The target is the phosphonate C-P lyase system protein PhnG from Alphaproteobacteria, or possibly one domain of it: MTHIKPEKTNRQNWMVVLAKANWADLALLWDDFGNKPNYKILRPAETGLIMLRARTGAVGAPFNMGETTVTRSSVVSDSQIQGHAYILGRNGLHAEVAAEVDAALQDNNLHQVVMARIINPLKTAASNKKHQAQQKTAATKVDFFTLVRGED

The starting design is a 63-residue minibinder: MEFSEDDLREFVAESDENDEAADIAREILSKGLEIVIRDGFSEIDPDDSWALMVVVLSEYLDR

Structure prediction before any mutation:
């Protein structure tokens, strides 16, 4: 880590972790977290639709490459720190909890503990799922070749 | 609302070299893709749009 832009870069990283987290895992970890601040809703959960477009060359007409559903929420802690979250899907509780965690991560008194007990475990779980999926794809490819050639 | 090419370049410039979302943004810039945010939010704060972009970019390339 050679050049760290303050809050913005680190915050973008944990926002991705929260947005893509398994809801059951996040909910359990946050429910078990002690000494949480109290929160008030600033922006009730709201779902939006996001579209990615592509162009062929500099002058080509755009066309849609995909759509995804995103839910947003915002909260403020009793320490007056605002948390914001965008998460994948339609789960309003996921968005609210993610916003609470975002606010806690911006609190100097909570940052390190929340990183260690919430964000890092979720990052590890996401990484393990990615590695397992990659290993499964490779194993499936080998099994396919075996099946095609008359399985041993 | 659309994310401009300048917005993506600024995001990449502010990101850590190990940032997966920044890698995705670099890919989008190299291919000339655009991100379009359709209506569905009652309000979009420009400061929040970076967080939305990060989430969308990460999900798109996971597909």
């Amino acid at each position: 880590m050679t050049h760290i832009k303050p809050e913005k870069t680190n915050r973008q990283n944990w926002m991705v972790v929260l947005a893509k987290a398994n809801w059951a895992d996040l909910a359990l970890l946050w429910d078990d977290f002690g000494n949480k601040p109290n929160y008030k809703i600033l922006r009730p959960a709201e779902t939006g639709l996001i579209m990615l477009r592509a162009r062929t060359g500099a002058v080509g007409a755009p066309f849609n490459m995909g759509e995804t559903t995103v839910t947003r929420s915002s909260v403020v802690s009793d320490s007056q720190i605002q948390g914001h979250a965008y998460i994948l899907g339609r789960n309003g509780l996921h968005a609210e909890v993610a916003a609470e965690v975002d606010a806690a991560l911006q609190d100097n008194n909570l940052h390190q503990v929340v990183m260690a007990r919430i964000i890092n475990p979720l990052k590890t779980a996401a990484s393990n799922k990615k590695h397992q999926a990659q290993q499964k794809t490779a194993a499936t490819k080998v099994d396919f070749f075996t099946l095609v050639r008359g399985e041993d | 609302m659309e994310f401009s090419e300048d917005d993506l370049r600024e995001f990449v410039a502010e990101s850590d070299e190990n940032d997966e979302a920044a890698d995705i943004a670099r890919e989008i810039l190299s291919k000339g893709l655009e991100i379009v945010i359709r209506d569905g939010f009652s309000e979009i704060d420009p400061d929040d749009s970076w967080a939305l972009m990060v989430v969308v970019l990460s999900e798109y390339l996971d597909r």

The binder lays a strand along the edge of the target's sheet, where its Glu34, Val36 and Arg38 make backbone hydrogen bonds to target Arg53, Met51 and Leu49. In the following loop, Phe41 rests against target Ile50, Val70, Arg72 and Tyr86. The binder's third helix covers the sheet and a neighbouring target helix, while its first two helices add salt bridges to target lysines.

All structures and outcomes here are computed, and none comes from an experiment. Each mutant is compared with the template, the best design up to that point, and every swap is in the binder.

Should the binder carry Val36Leu and Leu52Phe, its predicted affinity falls. In the template, Val36 pairs with the target's strand, and Leu52, on the third helix, fits against target Ile50, Val70 and Tyr86. The mutant finds no reliable pose. Extra bulk may crowd either site, and both swaps are dropped.

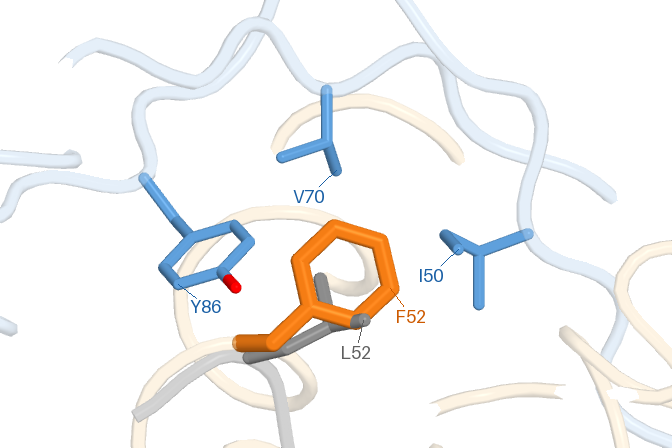
Leu52Phe is overlaid on the template's pose near target Ile50, Val70 and Tyr86, with the old side chain gray, the new one orange and target residues blue. Throughout, dashed lines are the polar contacts of just the one model drawn; only those that persist from model to model count as bonds in the text.

Incorporating Ile35Lys and Val54Arg is predicted to reduce affinity. Strand residue Ile35 grazes target Ile50, Met51 and Leu52, while helix residue Val54 leans on target Gln12. With both replaced by long, positive side chains, the binder cannot be placed with confidence. Burying charge could be the cost, but neither swap is tested alone.

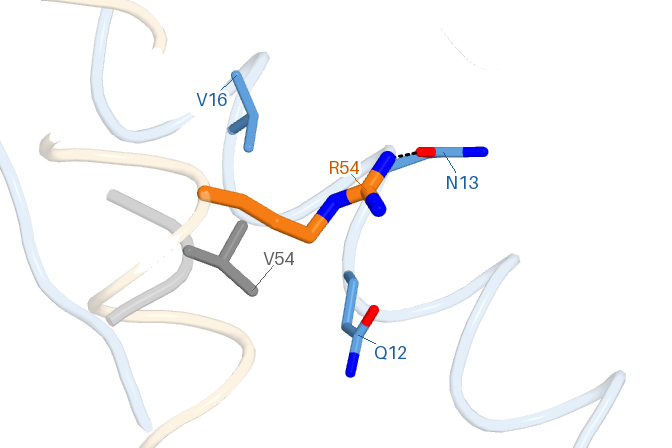
Val54Arg is shown with target Gln12, Asn13 and Val16.

The Gly40Glu and Leu57Ala pair boosts computed affinity and becomes the template. Neither new side chain does much directly: Glu40, in the loop, brushes target Leu49, and Ala57, on the third helix, brushes target Leu52. The pose shifts, however, and the strand pairing slides by two residues, so that binder Glu34, Val36 and Arg38 now bond to target Arg55, Arg53 and Met51. This new register may explain the gain.

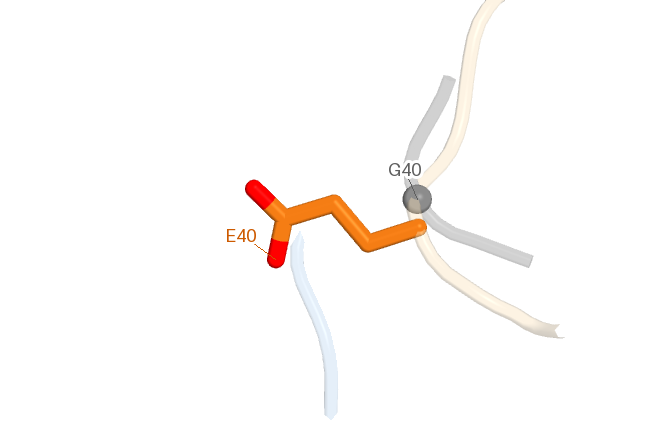
Gly40Glu is shown with the old binder overlaid on the new pose and no target residue near enough to draw.

When Phe11Leu and Asp23Ala are applied, modelled binding weakens. On the first helix, Phe11 reaches target Thr9 and Gln12, whereas the smaller leucine reaches only Thr9. On the second, alanine gives up the salt bridge from Asp23 to target Lys130. Either loss could matter, and the template stays.

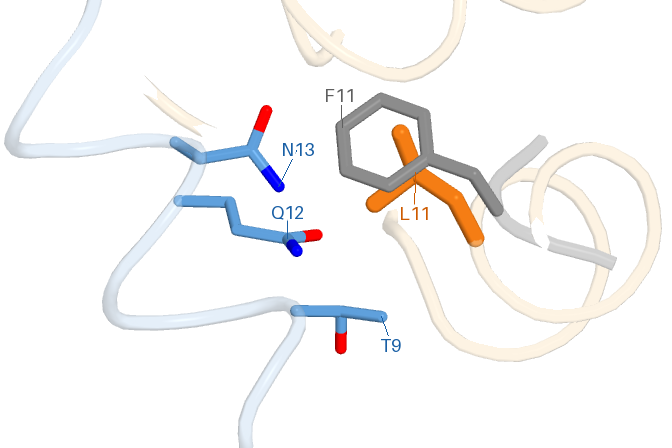
Phe11Leu is shown with target Thr9, Gln12 and Asn13.

Taken on its own, Asp19Glu appears binding-neutral in the prediction. The longer loop residue loses a hydrogen bond to target Asn13 but still lies against it and keeps the salt bridge to target Lys123. Either acid seems to serve, and Asp19 is retained.

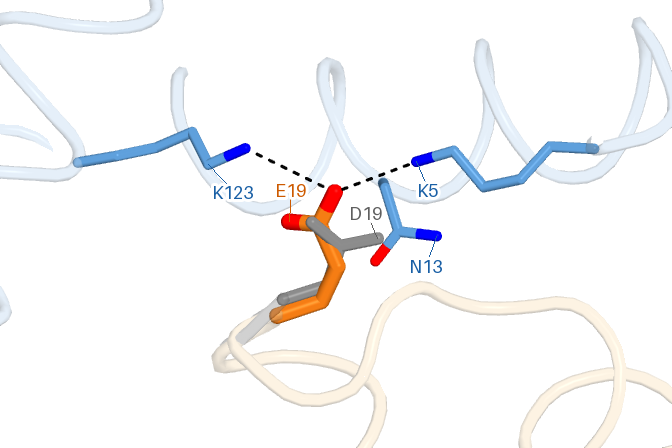
Asp19Glu is shown with target Lys5, Asn13 and Lys123.

With Asp39Ser, the template is predicted to be outperformed. Asp39, at the end of the binder's strand, presses on target Ile50, an unfavorable partner for a charge. Serine only skims Leu49 and Ile50, and binder Glu40 next door gains backbone pairing with target Leu49. A small, neutral residue probably lets the strand end settle, and Ser39 is carried forward.

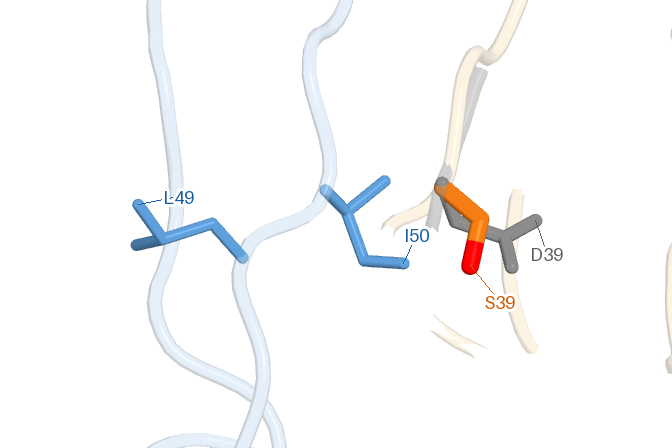
Asp39Ser is shown with target Leu49 and Ile50.

Should the binder carry Ser15Ala and Ser39Asp, its computed affinity falls sharply. Loop residue 15 loses its light touch on target Thr9 and Asn13, and the charge returns beside target Ile50. Elsewhere, binder Ala21 leaves target Val16 and Phe41 leaves target Thr47. The reversal undoes the previous gain, though Ser15Ala may add to the damage. Both serines stay.

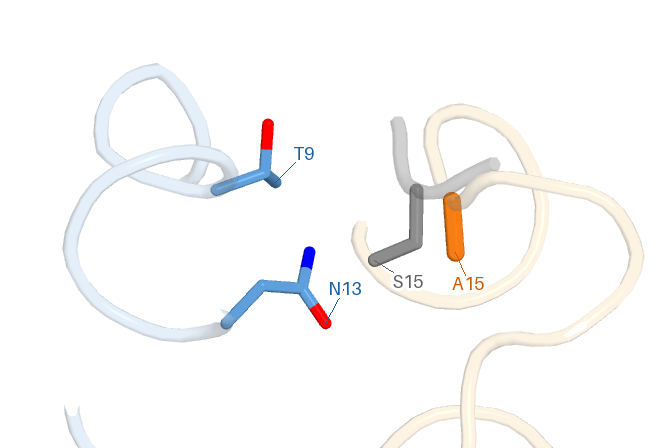
Ser15Ala is shown with target Thr9 and Asn13.

Incorporating Ile44Phe reduces predicted affinity. Both side chains at this loop position make only glancing contact with target Arg72 and Tyr86, so the ring adds bulk without new packing. The contacts do not explain the decline, and Ile44 remains.

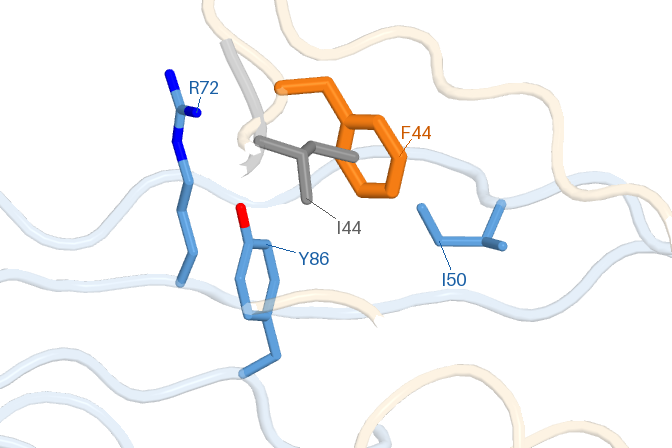
Ile44Phe is shown with target Ile50, Arg72 and Tyr86.

The Ser49Asn swap compromises modelled affinity. Neither residue at this third-helix position holds a steady contact with the target, yet neighbouring binder Asp48 loses its salt bridge to target Arg11 and its packing on Met15. The effect seems indirect, perhaps through the seating of the helix, and the swap is discarded.

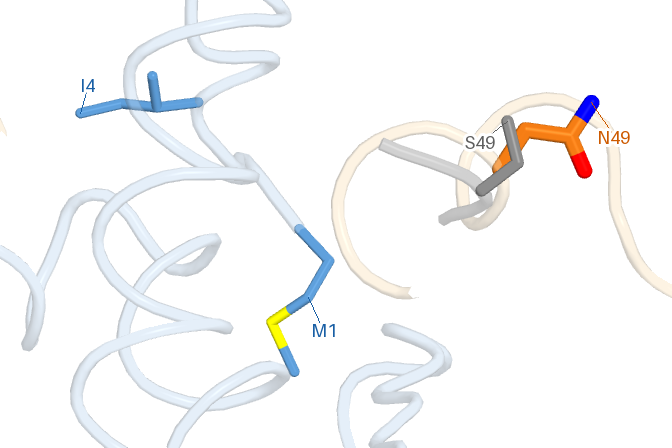
Ser49Asn is shown with target Met1 and Ile4.

When Tyr60Leu is applied, binding is expected to strengthen. Near the end of the third helix, Tyr60 lies on target Leu52, Met65 and Gly66 and hydrogen-bonds to Thr68 and the backbone of Glu67. Leucine gives up those bonds but keeps the packing and extends it to Glu67. A compact nonpolar side chain apparently suits this patch better, and Leu60 joins the template.

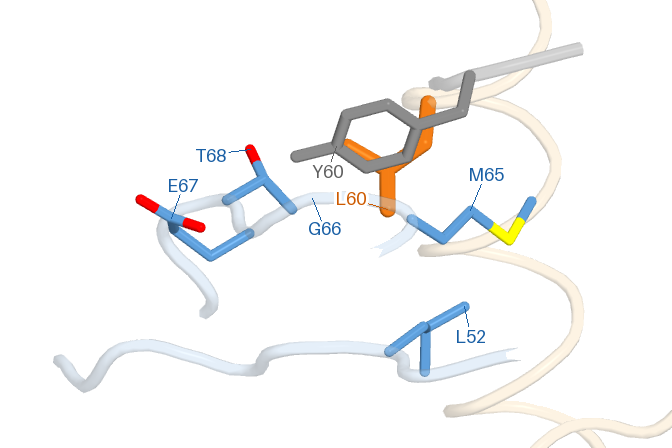
Tyr60Leu is shown with target Leu52, Met65, Gly66, Glu67 and Thr68.

Taken together, Ile35Tyr, Ala51Gln and Glu59Tyr appear to disfavor binding strongly in the prediction. In the template, Ile35 sits on target Leu52, Ala51 nestles against target Gln12 and Met15, and Glu59 lies over target Thr68 and Leu88. Enlarging all three leaves no dependable pose. Crowding is plausible but cannot be pinned on one swap, and none is kept.

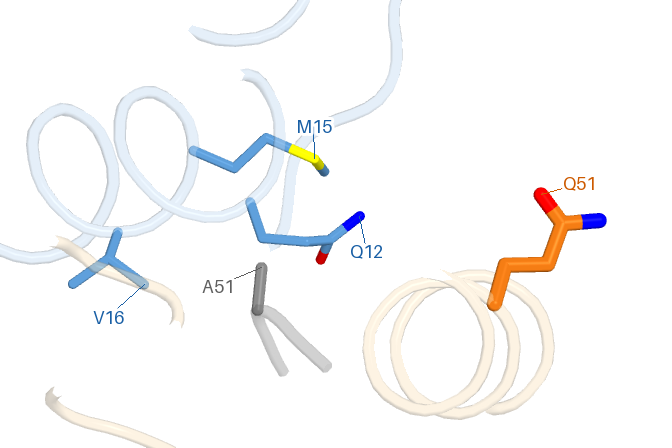
Ala51Gln is overlaid on the template's pose near target Gln12, Met15 and Val16.

If Val56Ile goes ahead, the template is predicted to remain much the better binder. Both residues reach from the third helix to target Ile50, Leu52 and Thr68. Farther along, however, binder Leu60 loses target Glu67, and Arg63 loses its hydrogen bond to target Thr68. Valine probably fills this space already, so that even one more carbon disturbs the end of the helix.

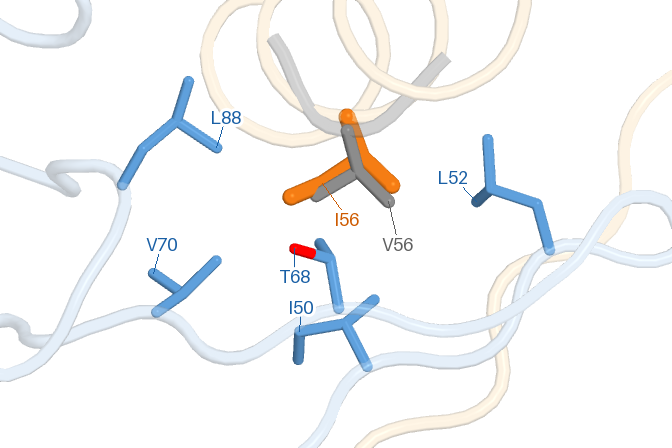
Val56Ile is shown with target Ile50, Leu52, Thr68, Val70 and Leu88.

Should the binder carry Ala51Met and Ala57Leu, its predicted affinity drops steeply. Methionine trades alanine's contact with target Gln12, including a backbone hydrogen bond, for His84 and Tyr86, while Leu57 finds no steady partner. The pose shifts, pulling binder Phe11 off target Thr9 and Asp19 off target Asn13. The helix may need small residues to sit close, and both alanines stay.

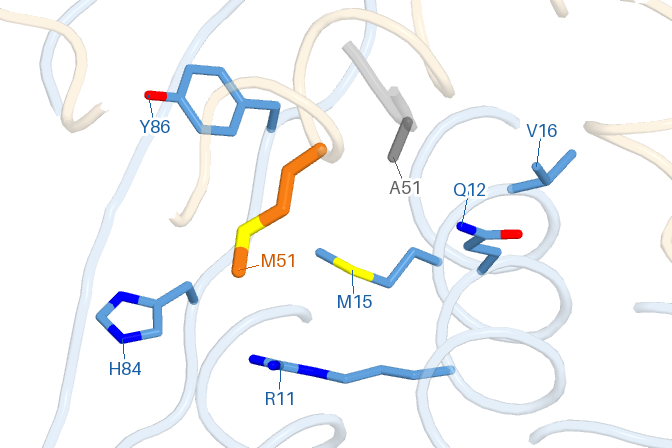
Ala51Met is shown with target residues including Gln12, Met15, His84 and Tyr86.

Incorporating Ser42Asp and Val55Ile boosts computed affinity, and both are carried forward. On the third helix, isoleucine keeps valine's contacts with target Val16, Ala19 and Leu88 and also reaches Tyr86, suggesting room to spare in this hydrophobic hollow. In the loop, Asp42 only grazes target Arg72, as serine does, but brings a complementary charge. Either swap may contribute.

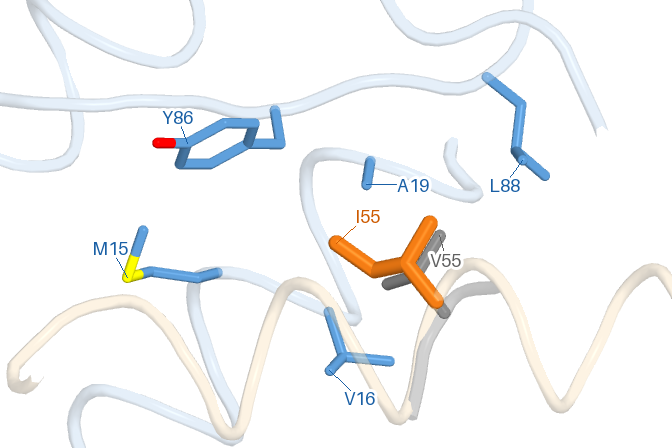
Val55Ile is shown with target Met15, Val16, Ala19, Tyr86 and Leu88.

The combination of Phe11Trp, Glu34Ser and Val54Leu raises predicted affinity and gives a new template. Tryptophan still lies on target Thr9 and now hydrogen-bonds to Gln12. Ser34 loses glutamate's packing on target Gly57 but preserves the backbone pairing with Arg55, and Leu54 touches target Val16 more lightly than valine. The tryptophan's bond is a tempting explanation, but the three swaps share the result.

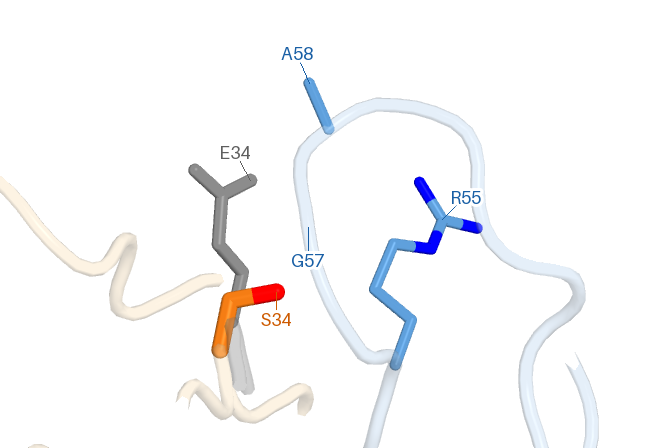
Glu34Ser is shown with target Arg55, Gly57 and Ala58.

When Asp23Asn is applied, modelled binding persists about unchanged. The neutral amide loses the salt bridge to target Lys130, which therefore seems to contribute little. This also hints that Phe11Leu was the costlier partner of Asp23Ala earlier. The template keeps Asp23.

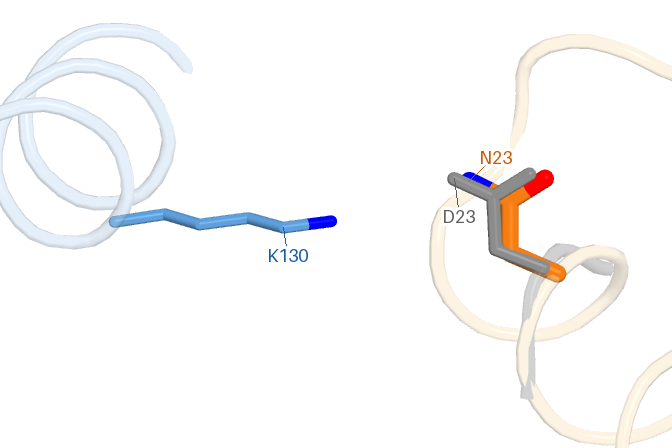
Asp23Asn is shown with target Lys130.

Taken on its own, Glu43Asn is predicted to be binding-neutral. This loop residue's backbone hydrogen bond moves from target Arg72 to target Arg43. Since both bonds use the main chain, the side chain may matter little, and Glu43 stays.

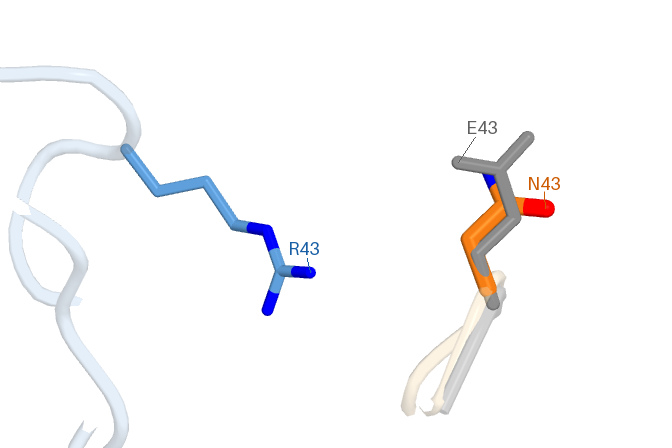
Glu43Asn is shown with target Arg43.

With Leu61Ile, the template is roughly matched in computed affinity. Leucine, at the tip of the third helix, rests on target Met65, which isoleucine only brushes. Close packing here seems optional, and the swap is not adopted.

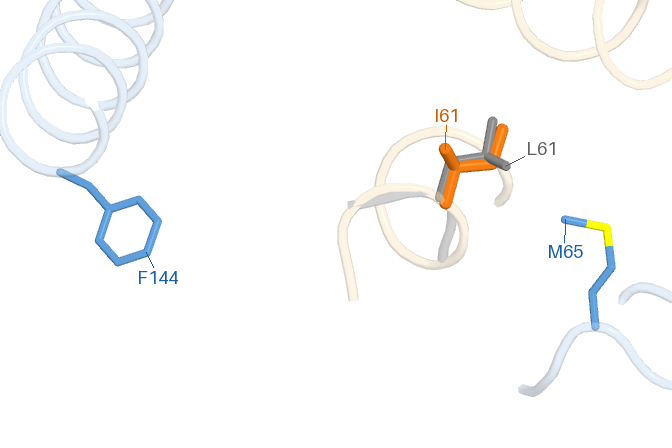
Leu61Ile is shown with target Met65 and Phe144.

Should the binder carry Asp23Thr and Glu40Met, its predicted affinity holds steady. Threonine again gives up the salt bridge to target Lys130. Methionine loses glutamate's contact with target Gly48 and its side-chain hydrogen bond to Leu49, but keeps the backbone pairing and packing with Leu49. The charge at position 40 looks dispensable, and the template stands.

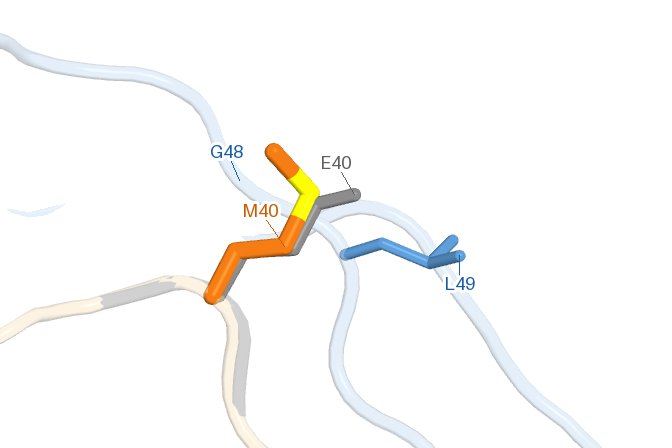
Glu40Met is shown with target Gly48 and Leu49.

The best design overall carries Phe11Trp, Glu34Ser, Asp39Ser, Gly40Glu, Ser42Asp, Val54Leu, Val55Ile, Leu57Ala and Tyr60Leu. It is predicted to bind far better than the starting design, with a confidently modelled interface: MEFSEDDLREWVAESDENDEAADIAREILSKGLSIVIRSEFDEIDPDDSWALMLIVASELLDR

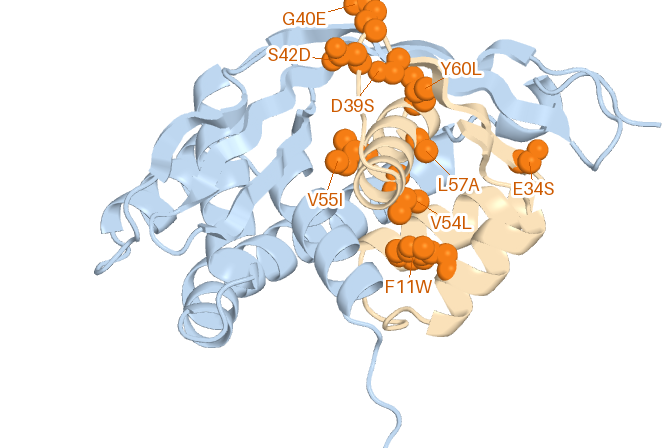
The whole final complex is shown with the target pale blue, the binder pale orange and the side chains that differ from the start as orange spheres.

For this target, the predictions favor a strand whose positions 34, 36, 38 and 40 pair through the backbone with target Arg55, Arg53, Met51 and Leu49. Isoleucines at binder positions 35 and 37 meet the target's hydrophobic sheet face, and position 39 does better with serine than aspartate. In the loop, Phe41 spreads over target Ile50, Val70 and Tyr86, and Asp42 forms a salt bridge with target Arg72 in the final model.

On the third helix, they favor closely sized aliphatic residues: leucine at 52 and 60, isoleucine at 55 and valine at 56. Alanine at 51 and 57, serine at 49 and tryptophan at 11 also belong to the best design, although only the serine is tested alone. An acid at 19 pairs with target Lys123, while the charges at 23, 40 and 43 appear optional.

The predictions argue against isoleucine at 56, asparagine at 49, phenylalanine at 44 and aspartate at 39. Less certainly, because the swaps come in groups, they discourage extra bulk at 51 or 52, lysine or tyrosine at 35, and arginine at 54.